Side-chain requirements for a nanobody against an acidic helical surface

An acidic surface poses a chemical problem: carboxylates are costly to remove from water, so a binder must compensate those it buries while covering any nonpolar groups between them. The site considered here, on a HEPN domain-containing protein from Deinococcus, mixes such carboxylates with aromatic rings. The structures and binding outcomes that follow all come from computation, and none is measured.

Target sequence: MTPFEKARISLQAALQLLKASPSAQAHNQVVHHLHDAHDLIRPETKSGSTGQPFEPLKPKLLSFSQYQRHATEARDHTQEALDELEFMLEEGISAEWVNSIADSIHEAYEKL

Starting nanobody: EVQLVESGGGLVQAGGSLRLSCVASGIILSGRLLAWYRQPPGNERDWVATIYRDKLHYADSVKGRFTVSRDNAKNTLYLQMNSLEPEDTATYYCWDLQSRIWGQGTLVTVSS

Modelled complex:
């Protein structure tokens, strides 16, 4: 299974959890899935300024109240990443698409 | 029932412009990943442009000349084609990722 196919599975898991009732366990799992999906795809990203892959997502302190407040926004960004990844897998991989997917994952991660 | 209906094709001289429309029924286009493809005579169908929310992507061969847009009130996807070249001659199709439905196509012929 390719890294992109594994990333799709992680994004699907995150999305399912974000659609369910909030819990501290779900919060931790979503953050883990988003981090894993980002790590799987970022080797194929290419920064416009450096030409290097994007940096890993930084660890963050979890606040359940932030999760409750922003879960809908994180869900929207996660769905965006998943939809773009599915399109890219059908049409062919490029740094432009991978960058866009990574940015969407980063946005979802930042809301949590 | 989901339908996508393209229109606006025709015969145009090189350097000219056309705007293609894709009207949807059975689905609401807002928020969906939508794409334009083209099939030159005797060739495979090629990706042209994609719109997803505020993200726009273009094939290298059309960047700077073509613009994809959406009018949510009319449930219509557009492709504005400027500076047309004979190589742009093709049947143009719209496509919706979620439903996987294609339109019937509209023929664009660019004469030299």
């Amino acid at each position: 299974m390719t890294p992109f196919e594994k990333a799709r599975i992680s994004l699907q898991a995150a999305l399912q959890l974000l659609k369910a009732s909030p819990s501290a366990q779900a919060h931790n799992q979503v953050v883990h899935h988003l981090h894993d999906a980002h790590d799987l795809i970022r080797p194929e990203t290419k920064s416009g300024s450096t030409g290097q892959p994007f940096e890993p997502l930084k660890p963050k302190l979890l606040s359940f109240s932030q999760y409750q407040r922003h879960a809908t926004e994180a869900r929207d960004h996660t769905q965006e990443a998943l939809d773009e990844l599915e399109f890219m897998l059908e049409e062919g991989i490029s740094a432009e698409w991978v960058n866009s997917i990574a940015d969407s994952i980063h946005e979802a991660y930042e809301k949590l | 029932e989901v339908q996508l209906v393209e229109s606006g094709g025709g015969l145009v001289q090189a350097g000219g412009s056309l705007r293609l429309s894709c009207v949807a029924s059975g689905i609401i286009l807002s928020g969906r990943l939508l794409a334009w493809y083209r099939q030159p005579p005797g060739n495979e169908r090629d990706w042209v442009a994609t719109i997803y929310r505020d993200k726009l992507h273009y094939a290298d061969s059309v960047k700077g000349r073509f613009t994809v847009s959406r009018d949510n009130a009319k449930n219509t996807l557009y492709l504005q084609m400027n500076s047309l070249e004979p190589e742009d001659t093709a049947t143009y199709y719209c496509w919706d990722l979620q439903s996987r439905i294609w339109g019937q196509g509209t023929l664009v012929t660019v004469s030299s």

Numbering runs sequentially along each chain, not by an antibody scheme. All swaps are in the binder, and each mutant is made from and compared with the incumbent, the best design so far.

(1) Thr50→Ile with Leu97→Tyr is predicted to be advantageous. In CDR2, Thr50 rests only on the target's Trp97, whereas the more hydrophobic isoleucine also reaches Phe87. In CDR3, tyrosine keeps leucine's packing against the target's Asp83 and adds a hydrogen bond to Glu86. Either swap could account for the gain, and both enter the incumbent.

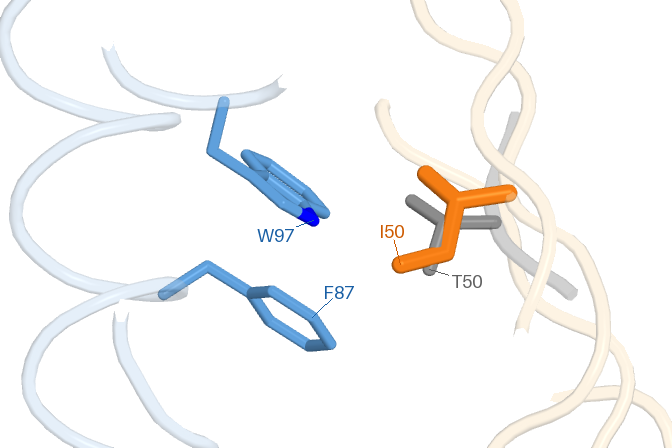
Thr50→Ile beside the target's Phe87 and Trp97, with the old side chain gray, the new one orange and target residues blue. These views use one predicted model apiece and draw its polar contacts as dashes; the text goes by what most predictions agree on, which may be fewer bonds.

(2) Arg53→Phe, in CDR2, is predicted to weaken binding. Arginine forms a salt bridge with the target's Glu80 and a hydrogen bond to the Asp76 backbone. Phenylalanine retains only packing against Glu80, probably covering the carboxylate without giving it a polar partner.

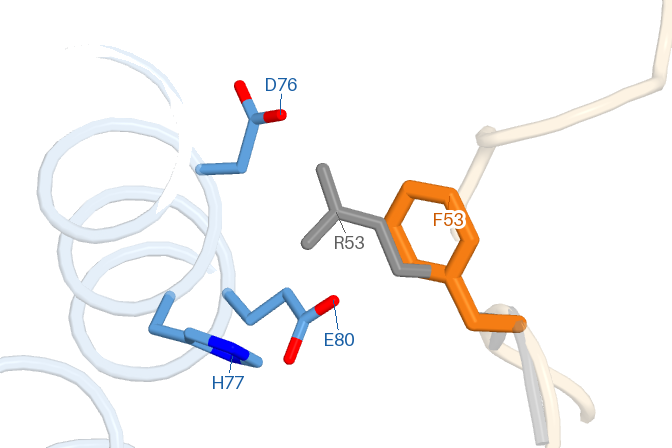
Arg53→Phe with the target's Asp76, His77 and Glu80.

(3) With Arg53→Ile and Lys55→Glu, computed binding goes down sharply. In the incumbent, CDR2's Lys55 forms salt bridges with the target's Glu80 and Glu84 and hydrogen bonds to Ser100 and Ser104. The mutant has no reliable placement, but removing two positive charges and adding a negative one plausibly creates repulsion.

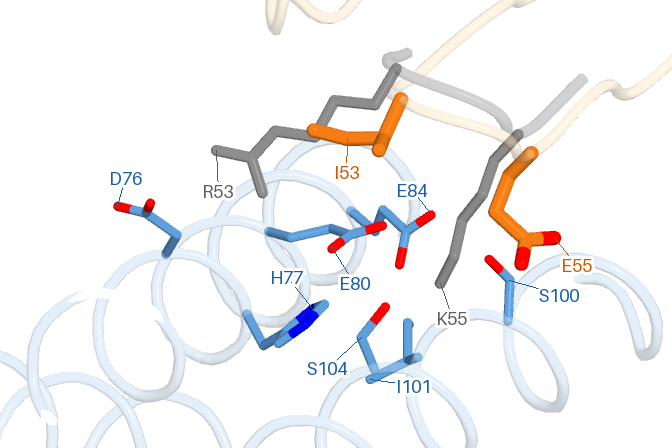
Lys55→Glu and Arg53→Ile with target residues including Glu80, Glu84, Ser100 and Ser104.

(4) Leu33→Tyr with His57→Arg is much less likely to bind, by the model. Leu33 in CDR1 only grazes the target's Asp83 and Phe87, while His57 in CDR2 hydrogen-bonds to Glu84 and lies against Trp97. No dependable complex emerges, so neither swap can be singled out.

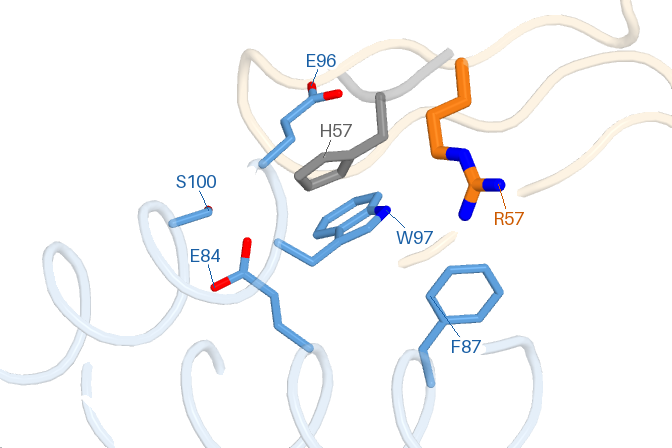
His57→Arg with target residues including Glu84 and Trp97.

(5) Tyr97→Ile is predicted to be severely damaging. Isoleucine packs against the target's Phe87, giving up tyrosine's contact with Asp83 and hydrogen bond to Glu86, and the binder's Arg53 stops packing on Glu80. A branched aliphatic group may be a poor substitute for a flat, polar ring beside these acids.

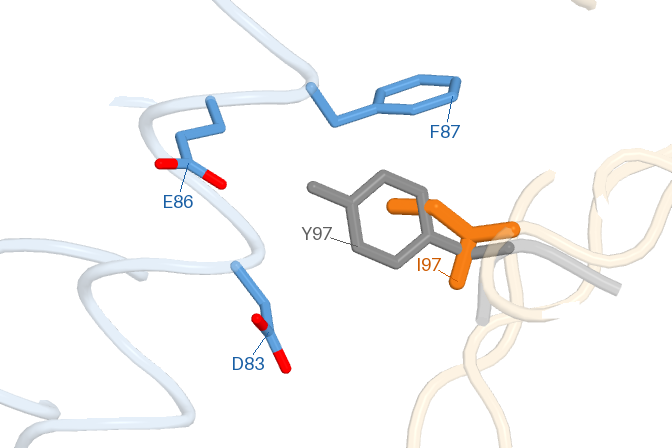
Tyr97→Ile with the target's Asp83, Glu86 and Phe87.

(6) Computed binding goes down with Ile50→Thr and Arg53→Gly. Restored threonine keeps the target's Trp97 but loses Phe87, and glycine holds none of arginine's contacts with Asp76 and Glu80. The binder's His57 also loses its hydrogen bond to Glu84. Both nonpolar and polar losses could contribute.

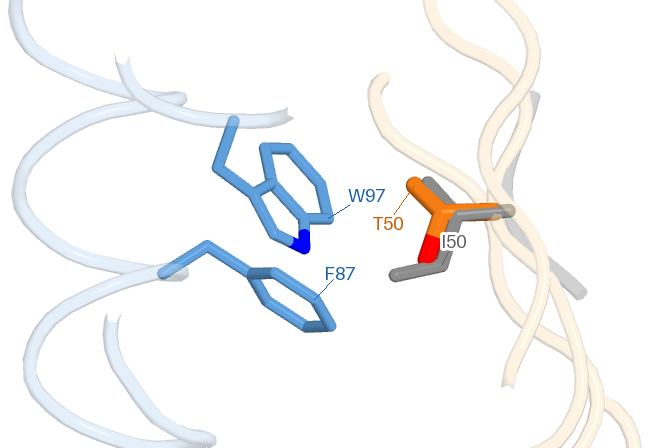
Ile50→Thr with the target's Phe87 and Trp97.

(7) Tyr52→Asn with Asp54→Val, both in CDR2, is predicted to weaken binding. Tyr52 lies across the target's Glu80, Asp83 and Glu84 and hydrogen-bonds to Asp83. Asparagine bonds to Glu84 and the Glu80 backbone but leaves Asp83, and the binder's Lys55 loses its salt bridge to Glu84. Valine makes no lasting contact, and any relief from removing Asp54's charge near Glu80 appears to be outweighed.

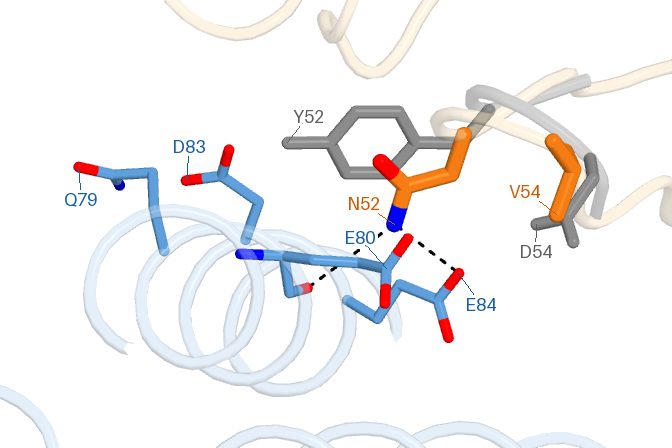
Tyr52→Asn and Asp54→Val with the target's Gln79, Glu80, Asp83 and Glu84.

(8) Leu33→Phe is predicted to strengthen binding. Where leucine hardly reaches the target, the ring packs against Asp83, Glu84 and Phe87. It probably fills underused space, enough to offset a lost hydrogen bond between the binder's Tyr37 and the target's Glu91. Phe33 joins the incumbent.

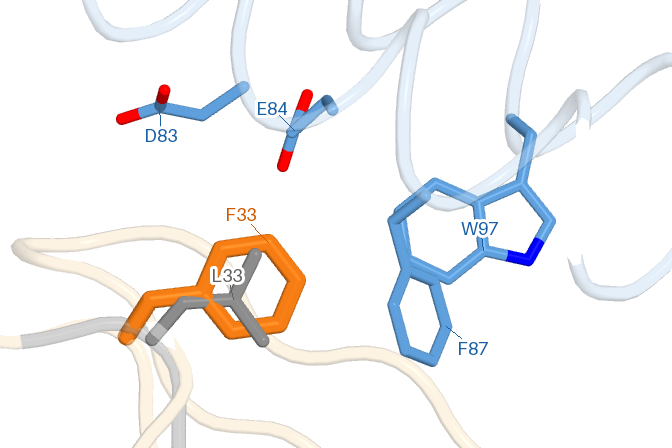
Leu33→Phe with the target's Asp83, Glu84, Phe87 and Trp97.

(9) Arg53→Asn with Tyr97→His is predicted to be tolerated, leaving computed binding about level. Asparagine replaces arginine's salt bridge to the target's Glu80 with a hydrogen bond and gives up Asp76. Histidine loses the bond to Glu86 and only brushes Asp83. Neither the salt bridge nor the Glu86 bond therefore seems indispensable, although the swaps may offset each other. The incumbent stands.

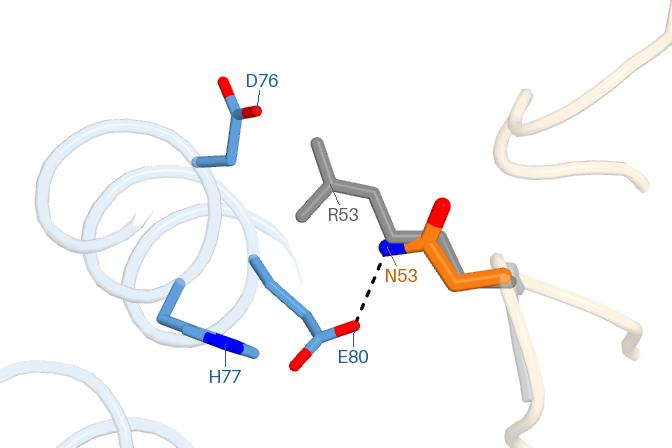
Arg53→Asn with the target's Asp76, His77 and Glu80.

(10) Tyr52→Lys with Tyr97→Arg makes binding far less likely, by the model. Lys52 forms a salt bridge with the target's Asp83, and Arg97 forms others with Glu86 and Glu90, yet both rings' packing against Asp83 disappears. Flexible, strongly hydrated cations seem unable to replace the surface these tyrosines supply, despite the complementary charge.

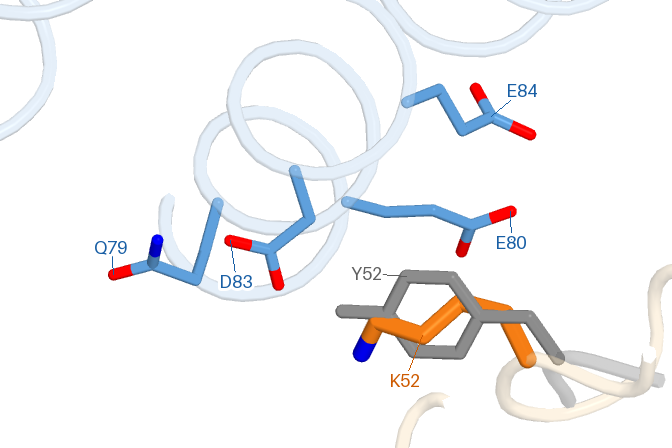
Tyr52→Lys with the target's Gln79, Glu80, Asp83 and Glu84.

(11) Tyr52→Arg with Arg53→Gln is predicted to weaken binding greatly. The swaps remove the ring lying over the target's Glu80, Asp83 and Glu84, along with the neighboring salt bridge to Glu80. The model cannot place this mutant with confidence, so the cause is unresolved.

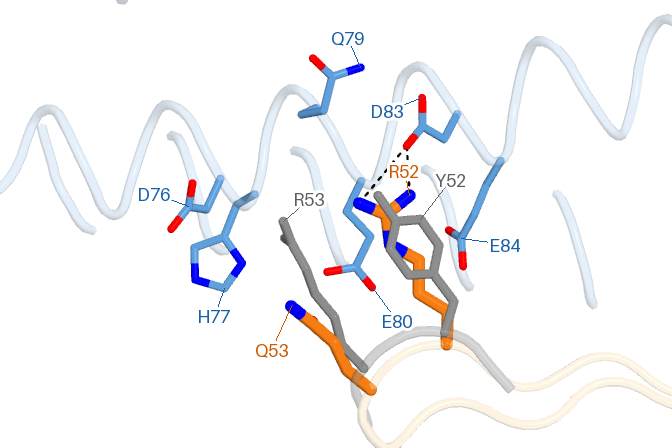
Tyr52→Arg and Arg53→Gln with target residues including Asp76, Glu80, Asp83 and Glu84.

(12) With Arg53→Asn and Arg100→Lys, computed binding goes up. Asn53 again hydrogen-bonds to the target's Glu80, this time with the binder's Tyr97 intact. In CDR3, Arg100 scarcely meets the target's Glu90, and lysine has no persistent partner. The contacts do not explain the gain or assign it to either swap. Both pass into the incumbent.

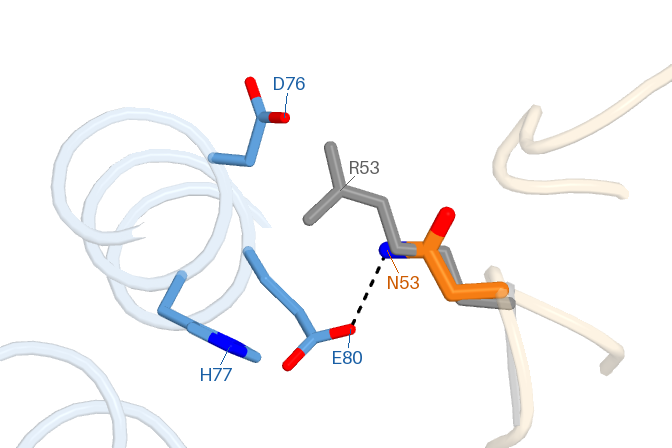
Arg53→Asn shown against the target's Asp76, His77 and Glu80.

(13) Tyr52→Gly with Lys55→Trp is predicted to be highly damaging. Glycine abandons the target's Asp83 and is left with only a marginal touch on Glu80. Tryptophan hydrogen-bonds to Glu80 and Glu84 but loses lysine's salt bridges and its bonds to Ser100 and Ser104. The combined loss of a ring and a well-placed charge is the likely cause.

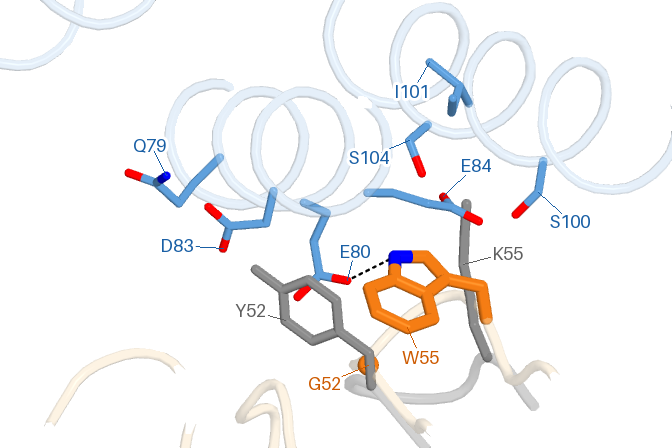
Lys55→Trp and Tyr52→Gly with target residues including Glu80, Asp83, Glu84, Ser100 and Ser104.

(14) The model finds Phe33→Arg with Asn53→Gly much less likely to bind. The swaps remove a ring packed against the target's Asp83, Glu84 and Phe87 and a side chain bonded to Glu80. Burying a charge beside Phe87 may be costly, but without a credible complex this remains conjecture.

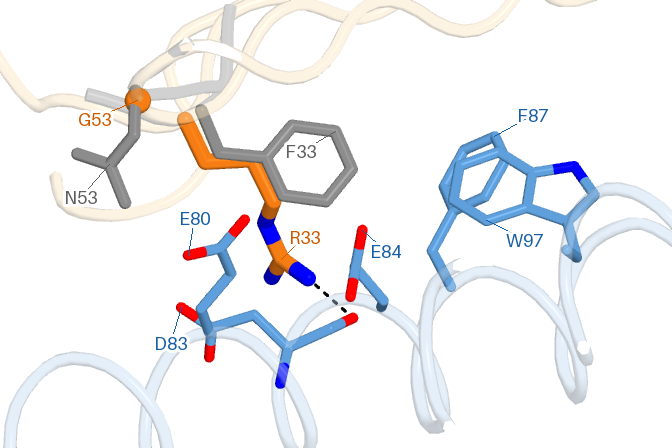
Phe33→Arg and Asn53→Gly with target residues including Glu80, Asp83, Glu84 and Phe87.

(15) Tyr97→Ser sends computed binding steeply down. Serine keeps a hydroxyl but maintains no contact with the target, losing both Asp83 and Glu86. Read alongside the isoleucine and histidine mutants, this suggests that a ring matters here more than a hydroxyl does.

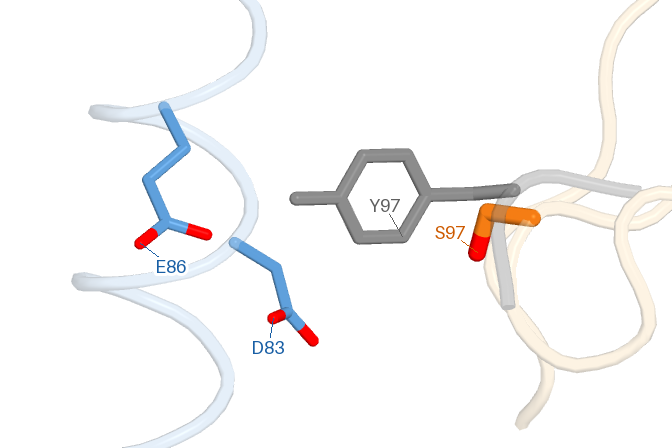
Tyr97→Ser with the target's Asp83 and Glu86.

(16) Lys55→Asn with Tyr97→His is predicted to weaken binding markedly. Asn55 hydrogen-bonds to the target's Glu80, Glu84 and Ser100, but the salt bridges and the Ser104 bond are gone. His97 again makes only slight contact with Asp83. Because histidine is tolerated in mutant 9, suspicion falls on the lost charge at position 55, although that swap is not isolated.

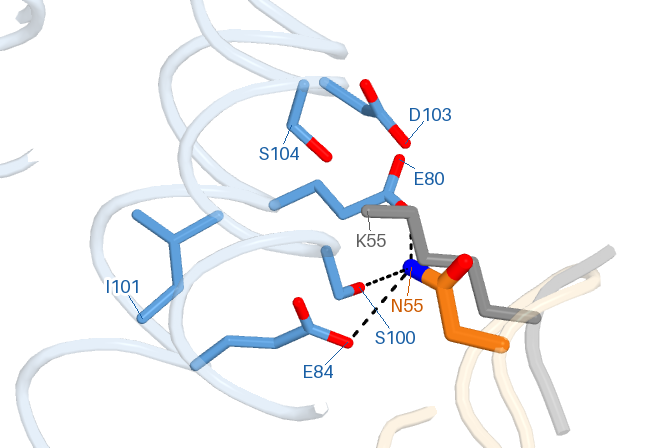
Lys55→Asn with target residues including Glu80, Glu84, Ser100 and Ser104.

The best design overall is mutant 12, which carries Leu33→Phe, Thr50→Ile, Arg53→Asn, Leu97→Tyr and Arg100→Lys. Its interface is modelled with confidence, and it is predicted to bind far better than the starting nanobody.

Final sequence: EVQLVESGGGLVQAGGSLRLSCVASGIILSGRFLAWYRQPPGNERDWVAIIYNDKLHYADSVKGRFTVSRDNAKNTLYLQMNSLEPEDTATYYCWDYQSKIWGQGTLVTVSS

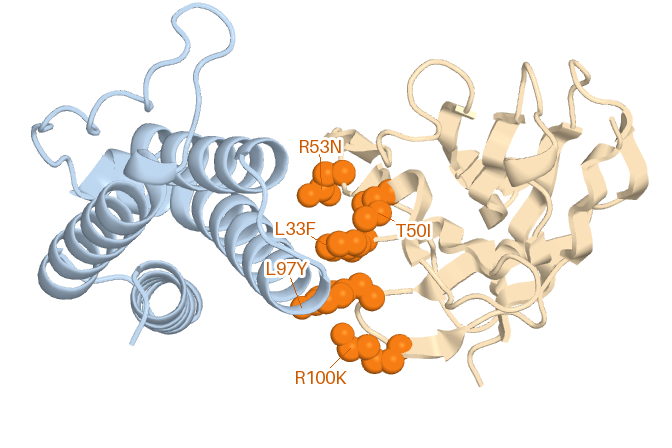
The whole final complex, with the target pale blue, the binder pale orange and side chains that differ from the start as orange spheres.

The predictions favor a binder that covers the target's Phe87 and Trp97 with hydrophobic side chains: phenylalanine at position 33 and isoleucine at 50, supported by the unchanged Trp47 and Trp95. Over the target's acids they favor polar rings, with Tyr52 and Tyr97 both against Asp83, and His57 retained beside Glu84. Positive charge appears most useful at binder position 55, where lysine joins the target's Glu80 and Glu84 to Ser100 and Ser104, while at position 53 a neutral hydrogen-bond donor to Glu80 suffices. The predictions disfavor small or aliphatic residues in place of the tyrosines, a nonpolar residue at 53, the loss of Lys55, and exchanging interface rings for cations merely because the target is acidic.